# Designing a minibinder for a Dehalococcoides SCP domain protein

The target was an SCP domain-containing protein from Dehalococcoides mccartyi.

Target sequence: MLNSYAIHRLINKRRKQIYAPKLHWSFKLYRLAKENSRIMAKTGGMHPSSKSEYSECVCTGPLDMSSRDVFNLWVHNPGNWEIMRNPYLVQAAVSVSRNKKGVYITWICRARADSRLFF

Starting minibinder: VTAEEVKYAIENGYLSEENNKDVEDLTAEYRKDGGKGFSPNEKEDYREIISIMKQMVRAALLGLDDSDEDDDQ

All structures and binding effects described here were predicted by a model, and none is an experimental result.

## Around the target's first helix

The first candidate, E24R/A59L, was predicted to bind worse than its parent, the starting design. Position 24, in the binder's helix 2, made no lasting contact as either glutamate or arginine. In helix 3, A59 had only grazed target Y5, whereas the larger leucine rested against target R9. Elsewhere, binder N19 gained a hydrogen bond to the backbone of target F27, but binder N41 lost one to target R38, and binder D66 left target K13. These losses may have outweighed the gains, although neither mutation could be blamed individually.

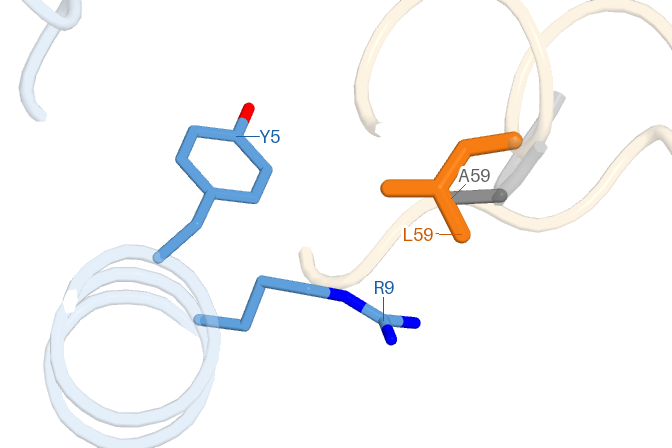
A59L beside target Y5 and R9, with the old side chain in gray, the new one in orange and target residues in blue. The close-ups each come from a single predicted structure, whose polar contacts are dashed; the discussion ignores those that don't recur across predictions.

The modeled complex suggested that S67A left binding about the same. The serine, in binder helix 4, had no persistent partner, and the alanine lay against target K13. A methyl group buries little surface, which may be why the contact made no clear difference. The parent was retained.

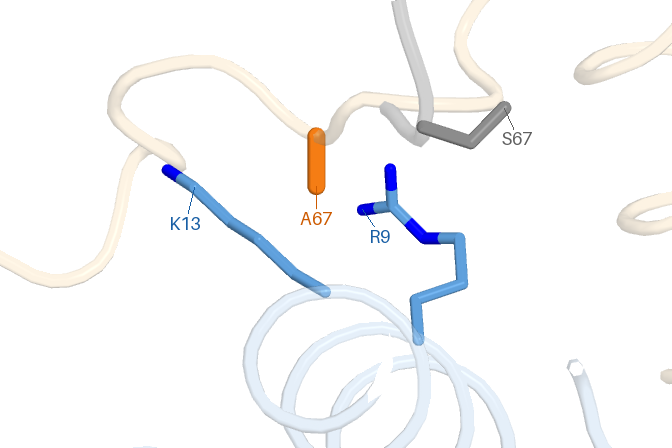
S67A near target R9 and K13, with the old binder superimposed on the new pose.

In silico, I52M lowered affinity and was discarded. I52 sat in helix 3 against the target's aromatic W25, F27 and Y30, and methionine reached the same residues. Binder E18 lost its salt bridge to target K28, while binder D66 traded its contact with target K13 for a salt bridge to target K22. The unchanged partners at position 52 did not explain the decline, but a compact, branched isoleucine may fit these rings better than a long, flexible methionine.

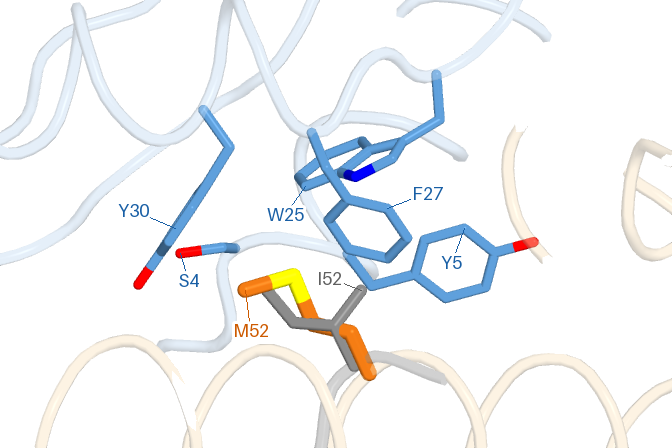
I52M among target S4, Y5, W25, F27 and Y30.

For the A59V/L64D candidate, predicted binding was weaker. Valine at 59 leaned on target R9, as leucine had. In the loop after helix 3, L64 had scarcely reached R9, and aspartate formed a salt bridge with it. Both changes looked favorable, so the contacts did not account for the outcome. Enlarging A59 had now accompanied a decline twice, though always with a second mutation. The starting design remained the parent.

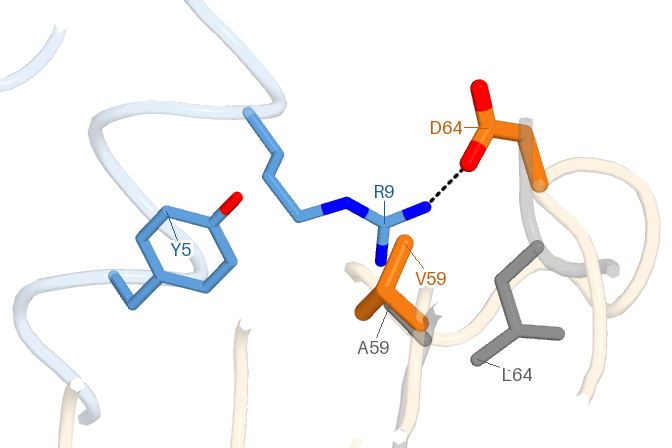
A59V and L64D near target Y5 and R9.

## Helix 3 along the aromatic and basic surface

With E48A, predicted binding fell sharply, and the mutation was dropped. E48, in helix 3, had formed a hydrogen bond with target Y30 and a salt bridge with target K34. Alanine can do neither, and the model could no longer place the binder with confidence. This suggested that the glutamate was an anchor, its carboxylate serving a tyrosine and a lysine one helical turn apart.

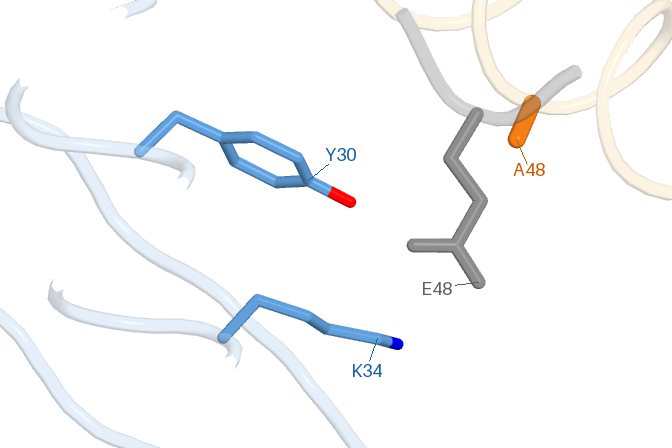
E48A near target Y30 and K34, with the variant superimposed on the parent's pose.

Modeling indicated that D45T tightened binding. D45, a turn before E48, had formed a salt bridge with target R38. Threonine kept a hydrogen bond to R38 and also packed against target Y30, while binder E48 settled against target Y30 and K34. Threonine offers both a hydroxyl and a methyl group, which plausibly suited this border between charged and aromatic surfaces. The charge may have been dispensable because binder E44 already paired with R38. This candidate became the parent.

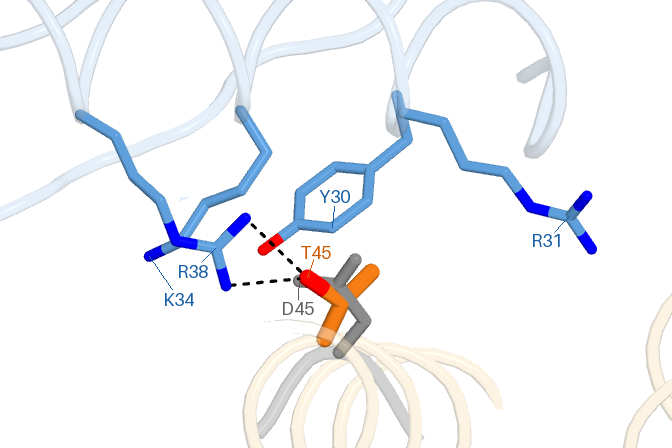
D45T with target Y30, R31, K34 and R38.

M56I lowered the computed affinity and was not kept. M56, farther along helix 3, had lain against target Y5 and W25, and isoleucine added target F27. However, the neighboring contacts rearranged. Binder N12, Y14 and L15 picked up interactions with target K22 or W25, while binder N19 lost its hydrogen bond to the W25 backbone and binder D22 let go of target F27 and K28. The branched side chain may have fitted only at the expense of helix 2.

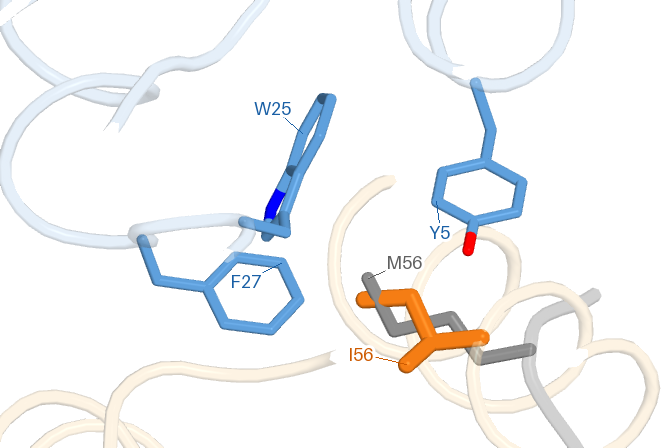
M56I against target Y5, W25 and F27.

The N41D/D71N candidate bound about as well as its parent in the model. In helix 3, N41 had packed against target R38 and made a backbone hydrogen bond with it; aspartate preserved both and added a salt bridge. In helix 4, D71 had paired with target R9, and asparagine gave up that contact. The gain and loss may have canceled, or both may have mattered little. Neither mutation was carried forward.

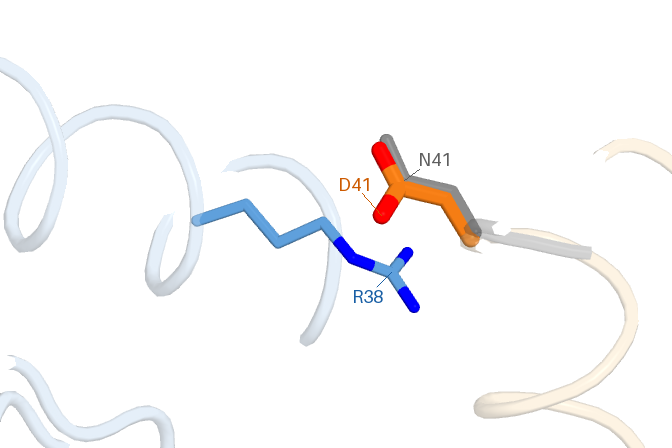
N41D beside target R38.

## The flanking helices 2 and 4

With S67A/E69V, predicted binding went up, and this candidate became the parent. Neither original helix 4 residue had held a stable contact in the preceding parent. A67 made a backbone hydrogen bond with target K13, and V69 nestled against A6, R9 and L10 on the target's first helix. Binder D66 gained a salt bridge to target K22, while binder D22 lost contact with target F27. Because S67A alone had been neutral, valine was the likelier contributor, although that comparison involved an earlier parent. Alanine, leucine and the hydrocarbon stem of arginine form a surface that would suit a small nonpolar group.

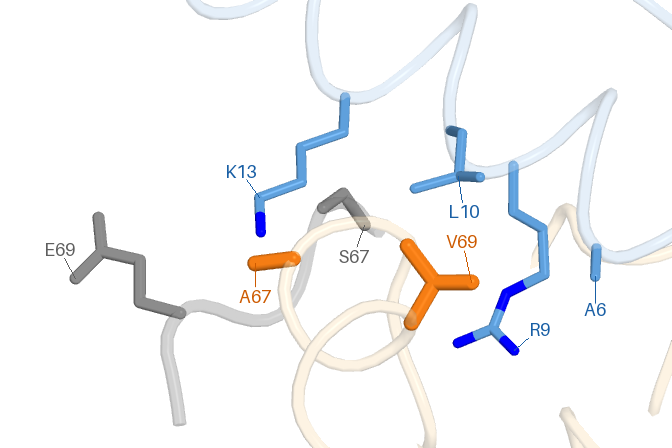
S67A and E69V near target A6, R9, L10 and K13, with the old binder superimposed on the new pose.

The modeled complex suggested that D22I/D65S strengthened binding, and both mutations were carried forward. In helix 2, D22 had formed a salt bridge with target K28, whereas isoleucine packed against both F27 and K28. Loop position 65 made a backbone hydrogen bond with target R9 before and after the change. Binder N19 gained a hydrogen bond to the target F27 backbone, binder M53 reached F27, and binder I52 reached target Y5. Meanwhile, binder E18 lost a hydrogen bond to target Q91, and binder T45 moved off target Y30. Better burial of F27 was a plausible explanation, but the mutations were never tested separately.

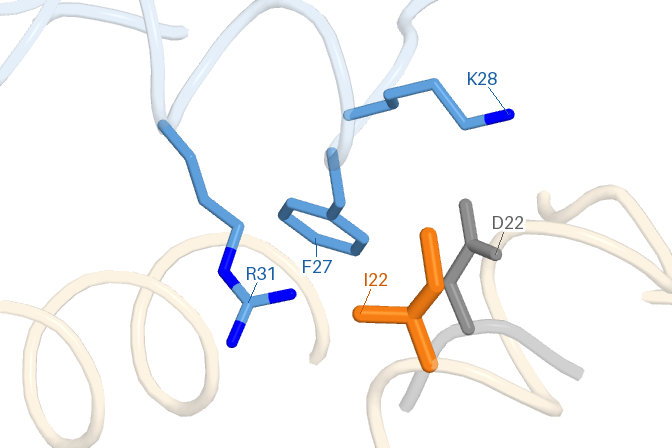
D22I beside target F27, K28 and R31.

In silico, D70W/Q73W reduced affinity. D70, in helix 4, had formed salt bridges with target K13 and R68, and the terminal Q73 had rested on target A6. Neither tryptophan found a lasting partner, and binder D66 and D72 each lost an interaction with target R9. This basic region appeared to favor acidic groups over bulky rings. The parent was retained.

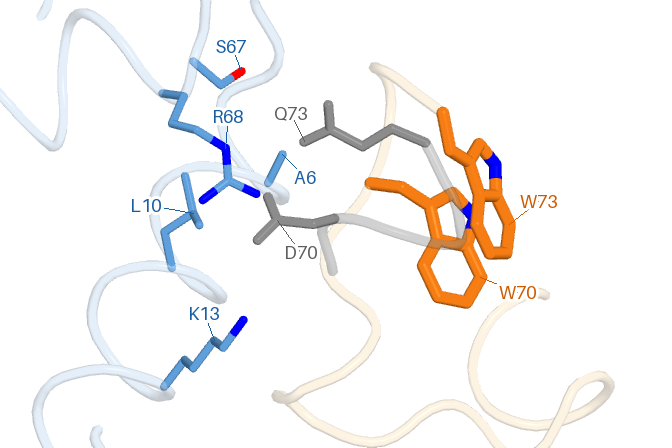
D70W and Q73W near target A6, L10, K13, S67 and R68.

For the V69L candidate, the modeled interface bound worse, so valine stayed. Leucine maintained contact with target R9 and L10 but not A6. The salt bridges from binder D66 to target K22 and from binder D72 to target R9 also disappeared. Since both side chains are hydrophobic, size and shape probably made the difference, with the longer leucine disturbing the fit of helix 4.

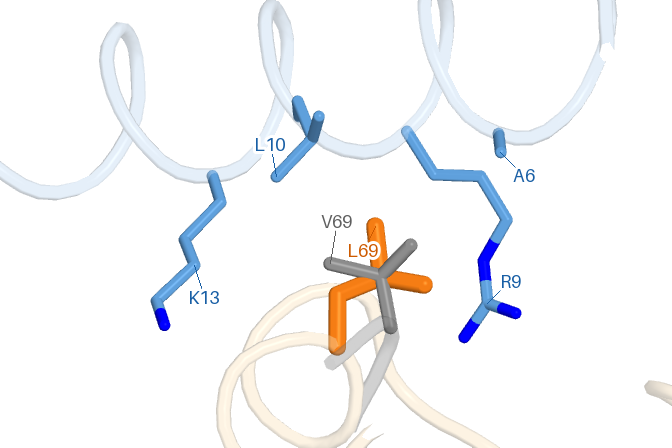
V69L against target A6, R9, L10 and K13.

## Helix 3 and its neighbors

With E44L/I52L, predicted binding dropped steeply, and no reliable pose emerged. E44 had formed salt bridges with target K34 and R38, which leucine cannot make. I52 had been fitted against target Y5, W25, F27 and Y30, and leucine, though equal in size, branches at a different carbon. Lost charge pairing, altered shape or both could have been responsible. The candidate was discarded.

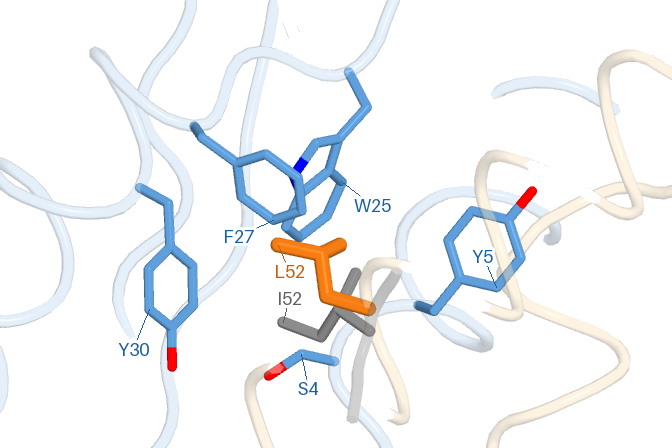
I52L near target S4, Y5, W25, F27 and Y30, with the variant superimposed on the parent's pose.

Modeling indicated that E18D/E48G greatly weakened binding, and it too was discarded. The binder's placement again became uncertain. E18, in helix 2, had only brushed target K28 and Q91, whereas E48 had both polar and packing contacts with target Y30 and K34. Glycine removes the side chain and tends to destabilize helices. Given the result for E48A, position 48 was the likelier cause.

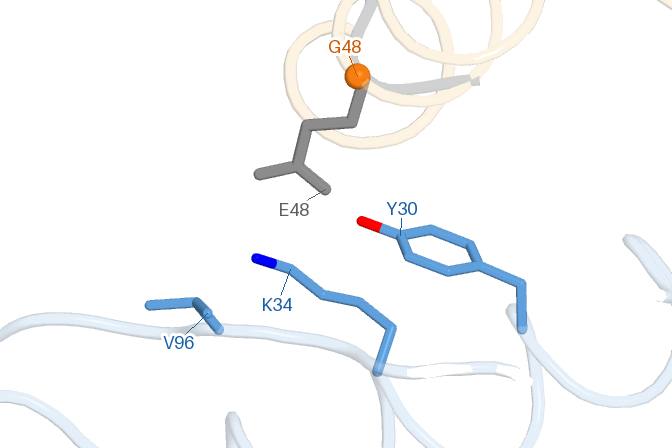
E48G near target Y30, K34 and V96, with the variant superimposed on the parent's pose.

T45D/V69E, which restored two starting residues, lowered the computed affinity by a large margin and was not kept. Aspartate replaced threonine's hydrogen bond to target R38 with a salt bridge, while glutamate abandoned valine's patch on target A6, R9 and L10. Binder E48 no longer packed against target Y30 and K34, and binder I22 left target K28. This agreed with the earlier gains, suggesting that close fit at these sites mattered more than extra negative charge.

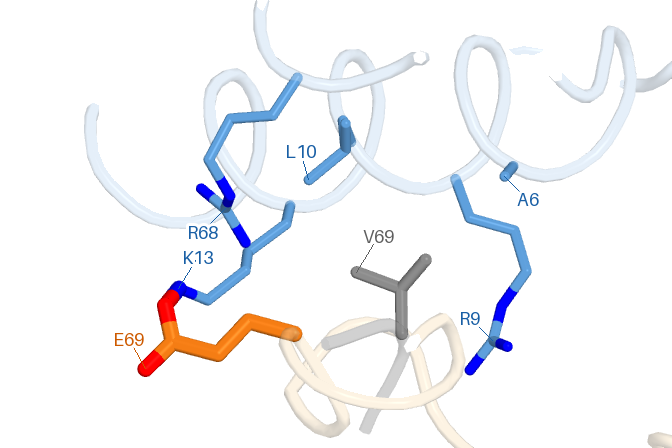
V69E near target A6, R9, L10, K13 and R68.

The E48N/A67G candidate bound far worse in the model. Asparagine kept the hydrogen bond and packing with target Y30 but lost the interactions with K34. Position 67 only skimmed target K13 as either alanine or glycine. The binder shifted, losing the packing of I22 on target K28, along with N41's backbone hydrogen bond and E44's salt bridge to target R38. Glycine may have contributed, but every replacement of E48 pointed toward a need for its length and charge. The parent stood.

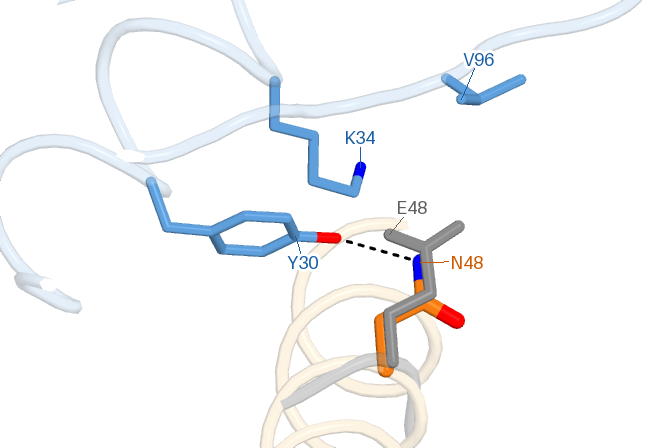
E48N near target Y30, K34 and V96.

With V1M/Q55M, predicted binding stayed essentially level, and neither mutation was adopted. Position 1 had no lasting contact in either form. Q55, in helix 3, had hydrogen-bonded to target N3 and rested on target Y5. Methionine packed against both, while binder I52 lost touch with Y5. The added nonpolar contact may have roughly compensated for the lost hydrogen bond.

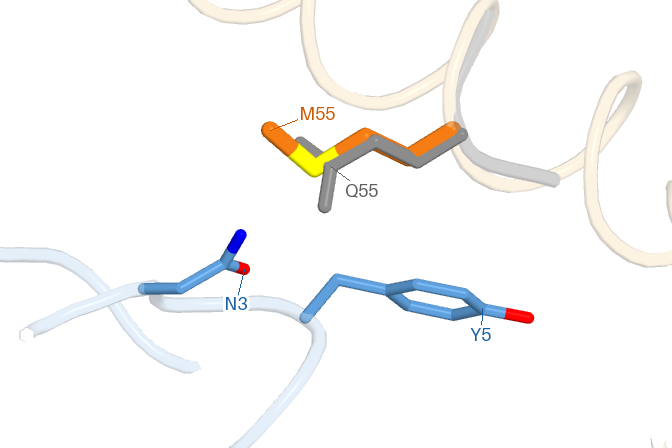
Q55M beside target N3 and Y5.

## What the target favors

The best design was the candidate that introduced D22I/D65S, which also carried D45T, S67A and E69V. It was predicted to bind far better than the starting design, with a confidently modeled interface.

Final minibinder: VTAEEVKYAIENGYLSEENNKIVEDLTAEYRKDGGKGFSPNEKETYREIISIMKQMVRAALLGLSDADVDDDQ

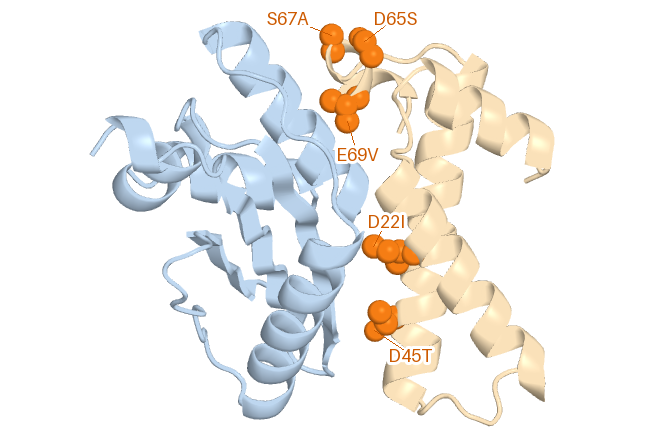
The final complex, with the target in pale blue, the binder in pale orange and side chains that differ from the start as orange spheres.

The predictions favored a hydrophobic center over target Y5, W25, F27 and Y30, supplied by binder I22, V23, I49, I52, M53 and M56. Shape mattered here: isoleucine was preferred to methionine at 52, and the reverse held at 56. Binder N19 bordered this center with hydrogen bonds to the target backbone.

Along target Y30, K34 and R38, the clearest preference was for glutamate at binder position 48. It was supported by acidic E44, polar N41 and a small, neutral threonine at 45. On the target's first helix, the predictions favored a compact valine at binder position 69 against A6, R9 and L10, with binder D66, D70 and D72 pairing with the surrounding basic residues.

The models argued against shortening or neutralizing E48 and enlarging V69. On the weaker evidence of paired mutations, they also disfavored leucines at 44 and 52, larger residues at 59 and tryptophans in the tail. Above all, they gave no support to adding an acid beside every lysine or arginine: at binder positions 22, 45 and 69, the best design had replaced one with a compact, uncharged side chain.